The target is a tetratrico peptide repeat group 5 domain-containing protein from Alphaproteobacteria: MVEPRSADEGVLATLSRAKALIESHDFDSAVQVYFQLLKTELSGPLRGEVLTNLGAALCLLGRSETGPLAQARLDQAHHLLVSALPFRSRIQAPAAWATTRANLAMVHLARYQAGGDRDELLSGHLALDGIEQALSHTGETALRDWATAIRDQLIDLRERRRERR

The starting binder is a nanobody of 122 residues: QVQLQESGGGLVQAGGSLRLSCAASGNISSILLTGWYRQAPGKEREFVASITSGGSTNYADSVKGRFTISRDNAKNTVYLQMNSLKPEDTAVYYCAVPAAVFGDYPFQFLYWGQGTQVTVSS

The predicted pose of the binder on its target:
């Protein structure tokens, strides 16, 4: 077995490097670092965090691109975010759970904007379901505002589609 | 790659009003949420108000009923109407837009404007 403290320190240092890359807007490098982290032993909470952050970074990259590359990155993001959910309990970690769900909604929004089916708007709304209630006792005002912003965009896109009919 | 420019600050007597503007340019299609923040000398930057692209708003308790955030989609501009101003509202006011939420890092990718000074004399 790898020494737990030494392995944990290496993982935490690498996670800090990924956070710094995100802060400097170097999403391509952050993605590579997060993929490297997934090859290591991660606790459940750390694995949930890495999967969520990797999915979010891929979603941002997919939104900045078009065509098959954008679709591939959004599909990877979706898979990674879904894979994070078993590690994030709505009851025991509501902010972490809500963060993963909000990023899932962003993937669905991005897929629709890239030419996806109307069902993406419904899937985005379903991903956001329950976030405000889960966060009501957490003080996570910024996360609630972000979820509301995504919901508003999904509603706006649904209304614009009906007008074009 | 969003640029934000605040304007409308100045000196006003207590009880007066000011209207701040935040004009956005660059990749504006990525903006889902715009917020106003303020920083008084010697204090941390604090949230004031926010508005989503769809018009949903949120306010800090200290400004509810006195401040109104609004947007003009045609001008890509968000406004903060500040009424009944108090000396404790004195601060540099910043607009900001979040880019994403990563893990547990809310607002980690905020784009900030340069700030506009609001001074409320007693």
């Amino acid at each position: 077995m790898v020494e737990p403290r030494s392995a944990d320190e290496g993982v935490l240092a690498t996670l800090s490097r990924a956070k710094a890359l995100i802060e400097s807007h170097d999403f391509d490098s952050a993605v590579q670092v997060y993929f490297q982290l997934l090859k290591t032993e991660l606790s459940g909470p750390l694995r949930g965090e890495v999967l969520t952050n990797l999915g979010a970074a891929l979603c941002l990259l997919g939104r900045s691109e078009t065509g098959p590359l954008a679709q591939a990155r959004l599909d990877q993001a979706h898979h990674l975010l879904v894979s994070a959910l078993p590690f994030r309990s709505r009851i025991q970690a509501p902010a972490a759970w809500a963060t993963t769900r909000a990023n899932l909604a962003m993937v669905h929004l991005a897929r629709y904007q890239a030419g996806g089916d109307r069902d993406e708007l419904l899937s985005g709304h379903l991903a956001l379901d329950g976030i405000e209630q889960a966060l009501s006792h957490t003080g996570e005002t910024a996360l609630r505002d972000w979820a509301t912003a995504i919901r508003d965009q999904l509603i706006d896109l649904r209304e614009r589609r009906r007008e074009r009919r | 790659q969003v640029q934000l420019q605040e304007s409308g600050g100045g000196l006003v007597q207590a009880g007066g009003s000011l209207r701040l503007s935040c004009a956005a340019s660059g990749n504006i299609s990525s903006i889902l949420l715009t917020g106003w923040y303020r920083q008084a000398p010697g204090k941390e930057r604090e949230f004031v108000a926010s508005i989503t692209s769809g018009g949903s708003t949120n306010y800090a308790d200290s400004v509810k009923g006195r401040f109104t955030i609004s947007r003009d989609n045609a001008k890509n501009t968000v406004y903060l109407q500040m009424n009944s101003l108090k000396p404790e509202d004195t601060a540099v006011y910043y607009c900001a837009v979040p880019a994403a939420v990563f893990g547990d890092y809310p607002f980690q990718f905020l784009y900030w404007g340069q700030g506009t000074q609001v001074t409320v004399s007693s």

The site is mostly helical. At the start, the binder's CDR1 lies against target W146 and its neighbours, while CDR2 hydrogen-bonds to target D145, D152 and Q153. CDR3 stretches from target W146 to a largely nonpolar patch around I22, A56 and L60.

Every structure and effect described here is a computational prediction, judged at the interface, and none is a measurement. Numbering runs sequentially along each chain and follows no antibody scheme. Each variant is made from the best design so far, which we call the working design.

Q: We need a binder at least as good as the starting one. Does the variant with T52V and N58P clear that bar?

A: No, it is predicted to fall far short. In CDR2, T52 packs against target A149 and hydrogen-bonds to D152, while binder N58 hydrogen-bonds to target D145. Neither new side chain can form such bonds, and proline may also distort the backbone. The variant cannot be placed reliably on the target, so these reasons are inferences.

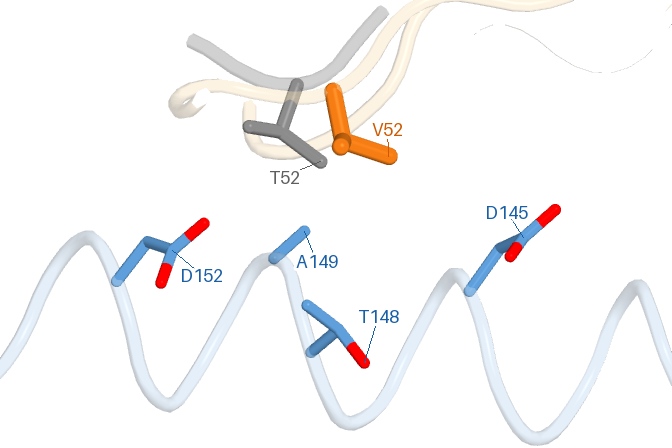
T52V near target D145, T148, A149 and D152, with the old side chain gray, the new one orange and target residues blue. In every panel, a dashed line is a polar contact in that particular model; the text goes by what most predictions agree on, which may be fewer bonds.

Q: Suppose the working design acquires S53T and P106G. Which way does binding move?

A: Upward, the prediction says, and both mutations are kept. In CDR2, T53 preserves serine's hydrogen bond to target Q153, while CDR3 position 106 has no lasting contact before or after. Binder N58 gains packing against target D145, but CDR3 loses contacts with target L60 and H25. These shifts do not clearly explain the gain.

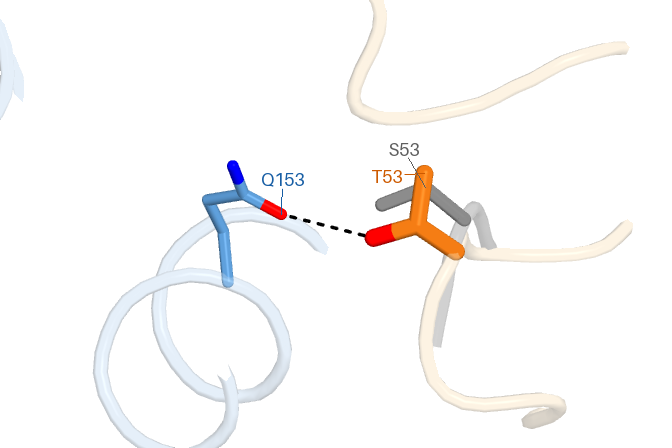
S53T beside target Q153.

Q: Compared with the working design, does the version with V101L and F102G have improved binding?

A: No, predicted binding declines sharply. In this comparison both CDR3 positions only graze the target, before and after. The clearer losses are in CDR1, where L32 leaves target W146 and I150, and binder S30 loses a backbone hydrogen bond to target R63. A larger side chain beside a flexible glycine may reshape CDR3 and shift the whole binder.

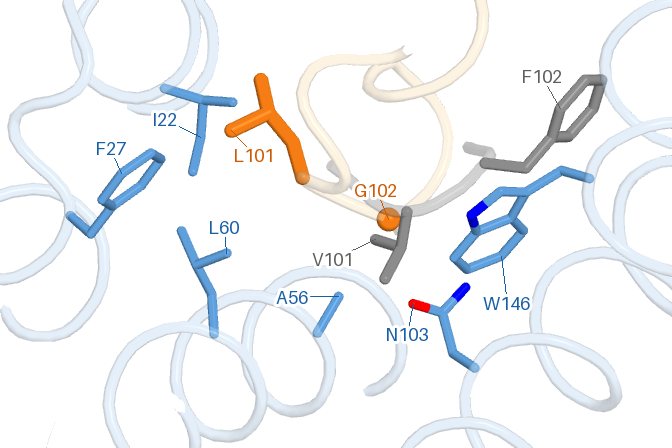
V101L and F102G near target F27, A56, N103 and W146, with the old binder laid onto the new pose.

Q: How would you describe the impact of G54R on binding?

A: Positive, by the prediction, and R54 joins the working design. Glycine at this CDR2 position hardly reaches target D152. Arginine lies along target D152, I155 and D156 and forms salt bridges with D156 and E159. A long, positive side chain appears well suited to this acidic stretch of helix.

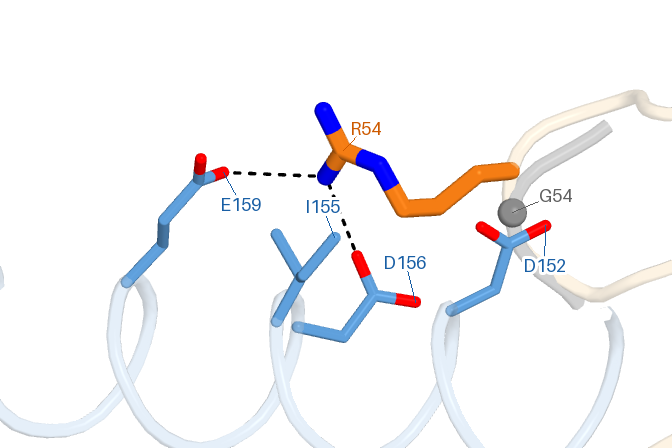
G54R with target D152, I155, D156 and E159.

Q: Does the nanobody bind better or worse after S50D?

A: Neither, it is expected to be similar, so S50 stays. This CDR2 serine just brushes target D145. Aspartate packs against it but brings two negative charges together, so the added contact and the repulsion may cancel.

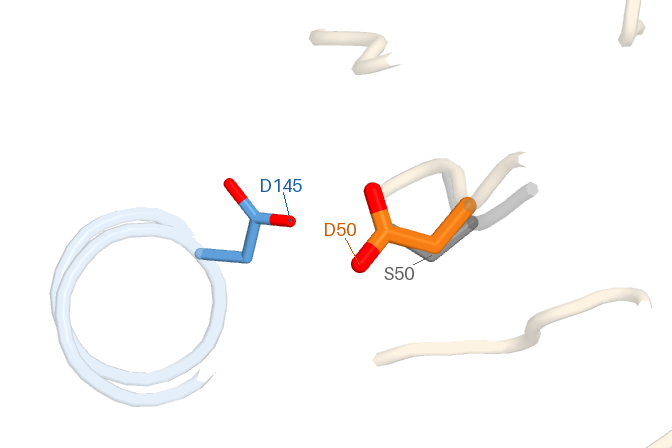
S50D beside target D145.

Q: Is a variant with R54G and Y105K at least as good as the working design?

A: Yes, it is predicted to match it, and the working design stands. Glycine gives up the salt bridges to target D156 and E159, and CDR3 position 105 trades packing against target K19 for a glancing contact with E140. Elsewhere, binder N27 gains a hydrogen bond to the backbone of target R63, and CDR3 gains packing against target L60 and I22. These may offset the losses, though we cannot separate the two mutations.

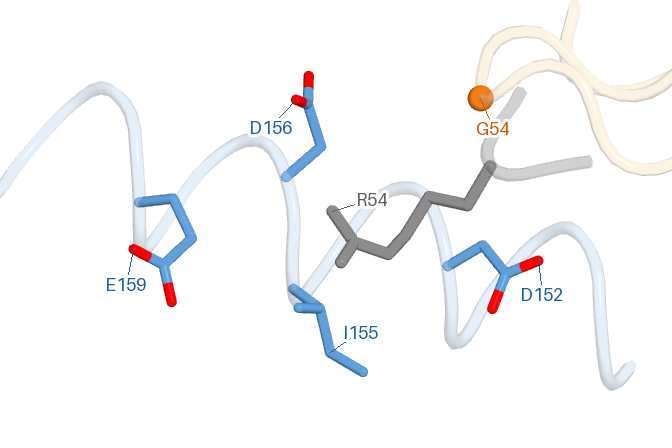
R54G with target D152, I155, D156 and E159.

Q: If the working design takes on S50D and A100R, where does binding go?

A: Downward, in the prediction. D50 again sits close to the like charge of target D145. In CDR3, A100 only skims target W146, whereas arginine rests against target F27 and L60. Meanwhile binder P98 loses target W146, and binder L32 loses target A149 and I150. Since S50D alone is neutral, suspicion falls on A100R, whose bulk may displace that nonpolar packing.

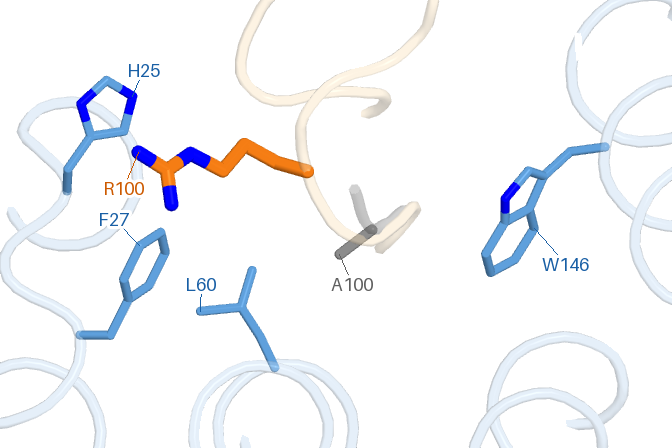
A100R with target H25, F27, L60 and W146.

Q: Can you tell me whether N58Y improves on the working design?

A: It does not, as computed binding declines. N58 in CDR2 packs against target D145 and hydrogen-bonds to it, while tyrosine merely brushes target T148. CDR3 picks up some packing, but apparently too little to replace a short, well-placed polar side chain.

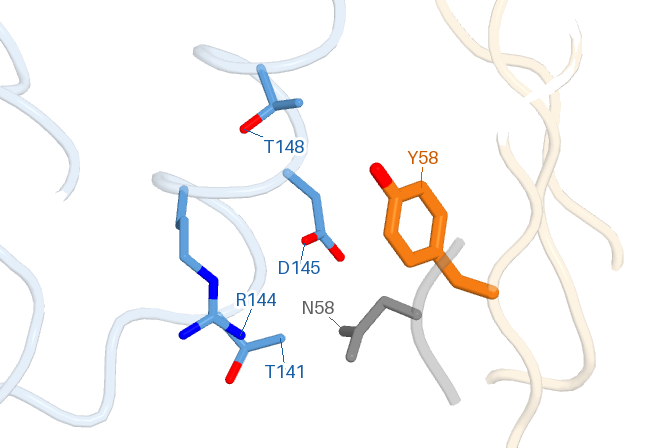
N58Y with target T141, R144, D145 and T148.

Q: What impact does L33S have on binding?

A: A negative one, as modelled. L33 in CDR1 covers target D145, W146 and A149, whereas serine keeps only a faint contact with A149. Binder R54 also loses its salt bridge to target D156. Serine is probably too small and polar to sit well against the tryptophan.

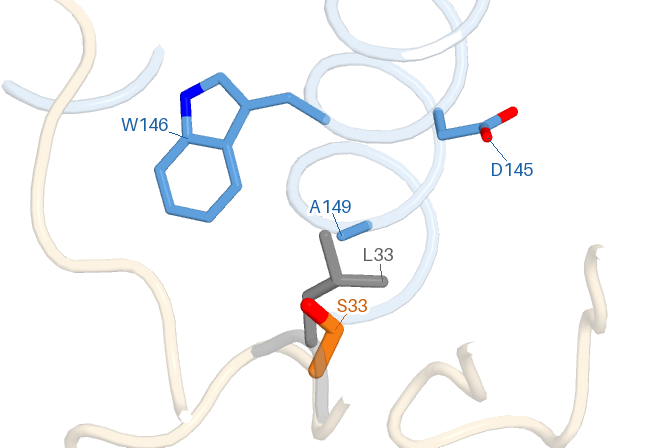
L33S with target D145, W146 and A149.

Q: Is binding stronger or weaker after S30R and S56N?

A: Stronger, the prediction says, and both are carried forward. In CDR1, S30 scarcely meets target R63, while arginine hydrogen-bonds to its backbone despite the nearby like charge. In CDR2, N56 keeps serine's hydrogen bond to target D152 and adds packing against T148. Either mutation, or both, could supply the gain.

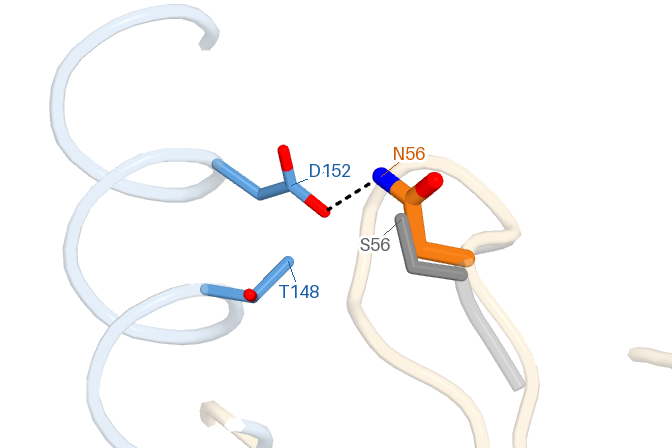
S56N with target T148 and D152.

Q: The working design sets the bar. Does the variant with R54Q and Y105V clear it?

A: No, its predicted binding falls far below. Glutamine still hydrogen-bonds to target D156 but cannot form the salt bridges, and binder position 105 has no stable contact either way. Binder T52 loses its hydrogen bond to target D152, and CDR1 loses packing. The missing charge may matter, but the earlier variant with R54G holds level without it, so charge alone is an incomplete explanation.

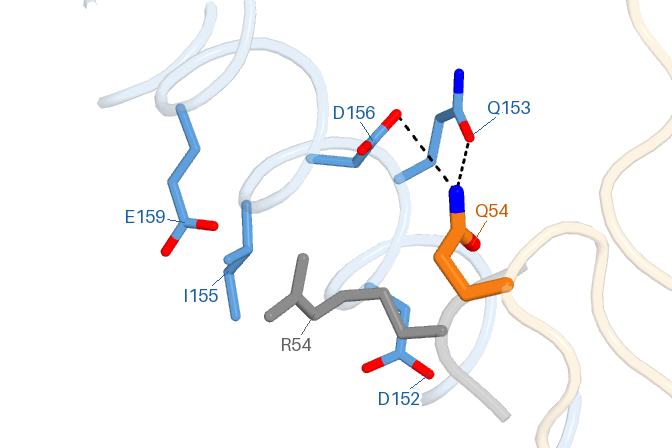
R54Q with target D152, Q153, I155, D156 and E159.

Q: Imagine the working design with F109K. In which direction does binding move?

A: Probably nowhere, since the prediction stays flat, and F109 remains. This CDR3 phenylalanine lightly touches target H25, while lysine packs against H25 and F27. Binder V101 shifts from target N103 and W146 toward A56 and L60, so the loop seems to exchange one set of contacts for a comparable one.

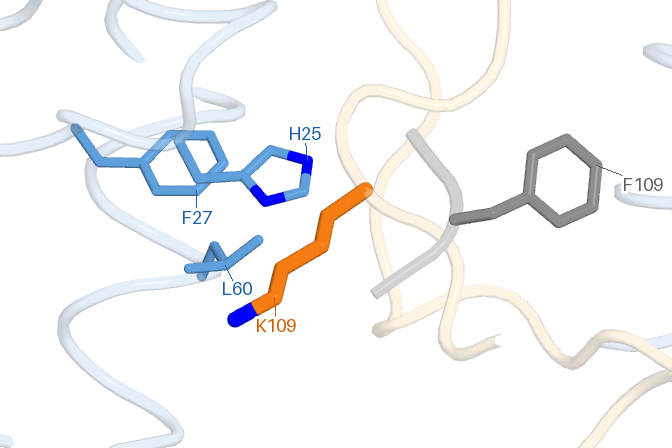
F109K with target H25, F27 and L60.

Q: Set against the working design, does the F102H version bind more strongly?

A: No, modelled binding declines. F102 in CDR3 sits against target I22, N53, A56 and A57. Histidine lies instead by target L143 and W146, with a backbone hydrogen bond to N103. Binder V101 and G103 lose their backbone hydrogen bonds to target N103 and N53, respectively. The more polar ring probably holds the original patch less well, letting the loop slip.

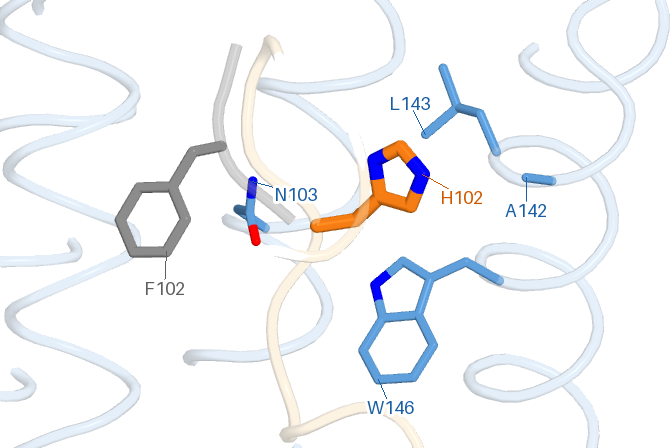
F102H near target N103, A142, L143 and W146, with the old binder laid onto the new pose.

Q: How would you describe the effect of Y105M?

A: Negligible, by the computation, so Y105 stays. In the current working design this CDR3 tyrosine makes no consistent contact with the target, and methionine makes none either.

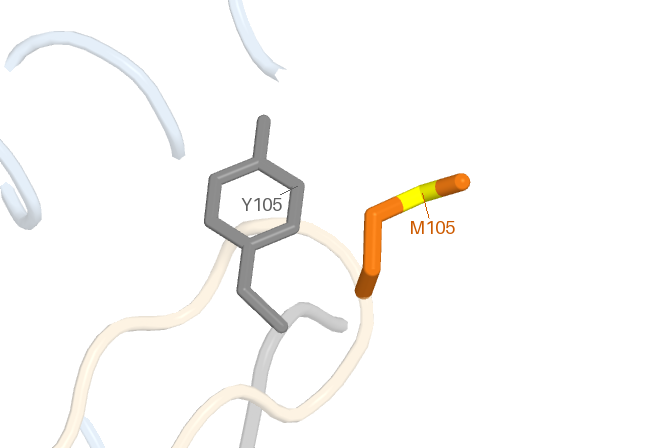
Y105M, with the old binder laid onto the new pose and no target residue close enough to draw.

Q: Would the nanobody hold the target more or less tightly after T52D and F109W?

A: Far less tightly, according to the prediction. T52 packs against target T148, A149 and D152 and hydrogen-bonds to D152, so aspartate there would face a like charge. Tryptophan adds bulk where binder F109 only grazes target H25. Repulsion is a plausible cause, but no dependable arrangement of the complex emerges, and neither mutation is tested alone.

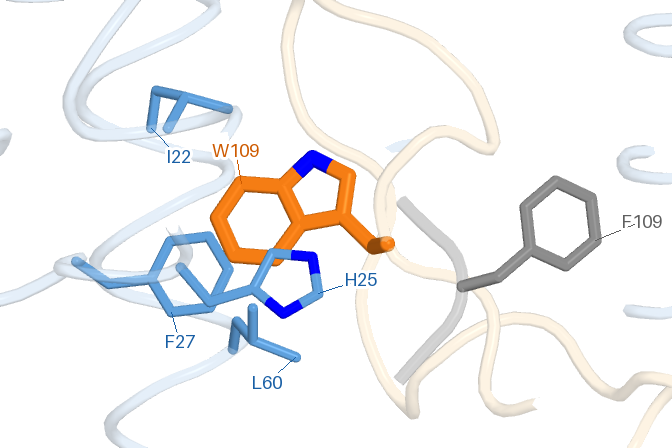
F109W near target I22, H25, F27 and L60, with the variant laid onto the earlier design's pose.

Q: Does a variant with R30G and L110F at least equal the working design?

A: No, it is predicted to fall short. Glycine loses the hydrogen bond to the backbone of target R63, and binder L32 and L33 both come away from target W146. CDR3 position 110 has no lasting contact with either side chain. A looser CDR1 would fit these changes, though an indirect effect of L110F remains possible.

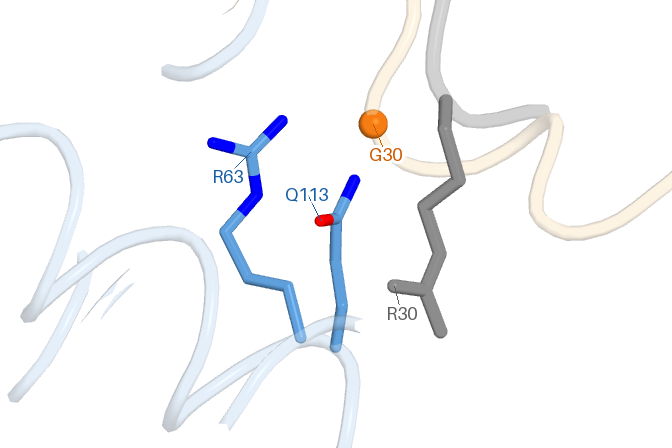
R30G with target R63 and Q113.

The best design overall carries S30R, S53T, G54R, S56N and P106G. It is predicted to bind far better than the start, and its interface is modelled with confidence.

Its sequence is: QVQLQESGGGLVQAGGSLRLSCAASGNISRILLTGWYRQAPGKEREFVASITTRGNTNYADSVKGRFTISRDNAKNTVYLQMNSLKPEDTAVYYCAVPAAVFGDYGFQFLYWGQGTQVTVSS

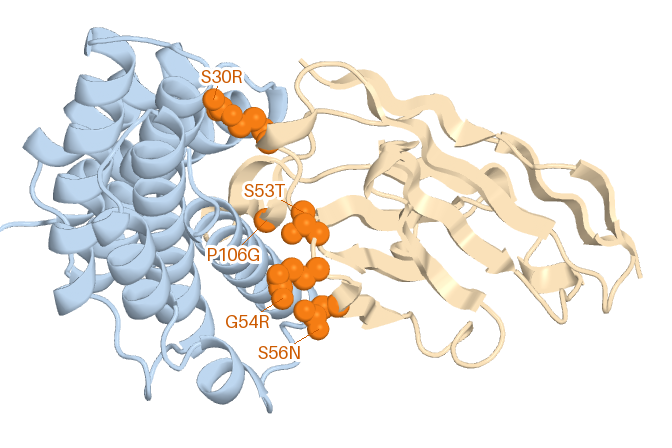
The whole final complex, with the target pale blue, the binder pale orange and the side chains that differ from the start as orange spheres.

What, then, does this target want from a binder? The predictions favor nonpolar side chains around target W146, supplied by binder L32, L33, P98 and V101. They also favor phenylalanine at binder position 102 against target I22, A56 and A57, flanked by backbone hydrogen bonds to target N53 and N103.

Along the acidic helix, they favor compact hydrogen-bonding residues. Binder T52 and N56 meet target D152, binder N58 meets target D145, and binder T53 meets target D156 in the final model. Arginine suits binder position 54, where it reaches target D156 and E159, and may help at position 30, beside the backbone of target R63.

Binder positions 50, 105 and 109 tolerate some substitutions. The predictions argue against a small polar residue at 33, a bulky ring at 58 and histidine at 102. Less certainly, since the evidence comes from paired mutations, they also argue against replacing T52 or putting arginine at 100.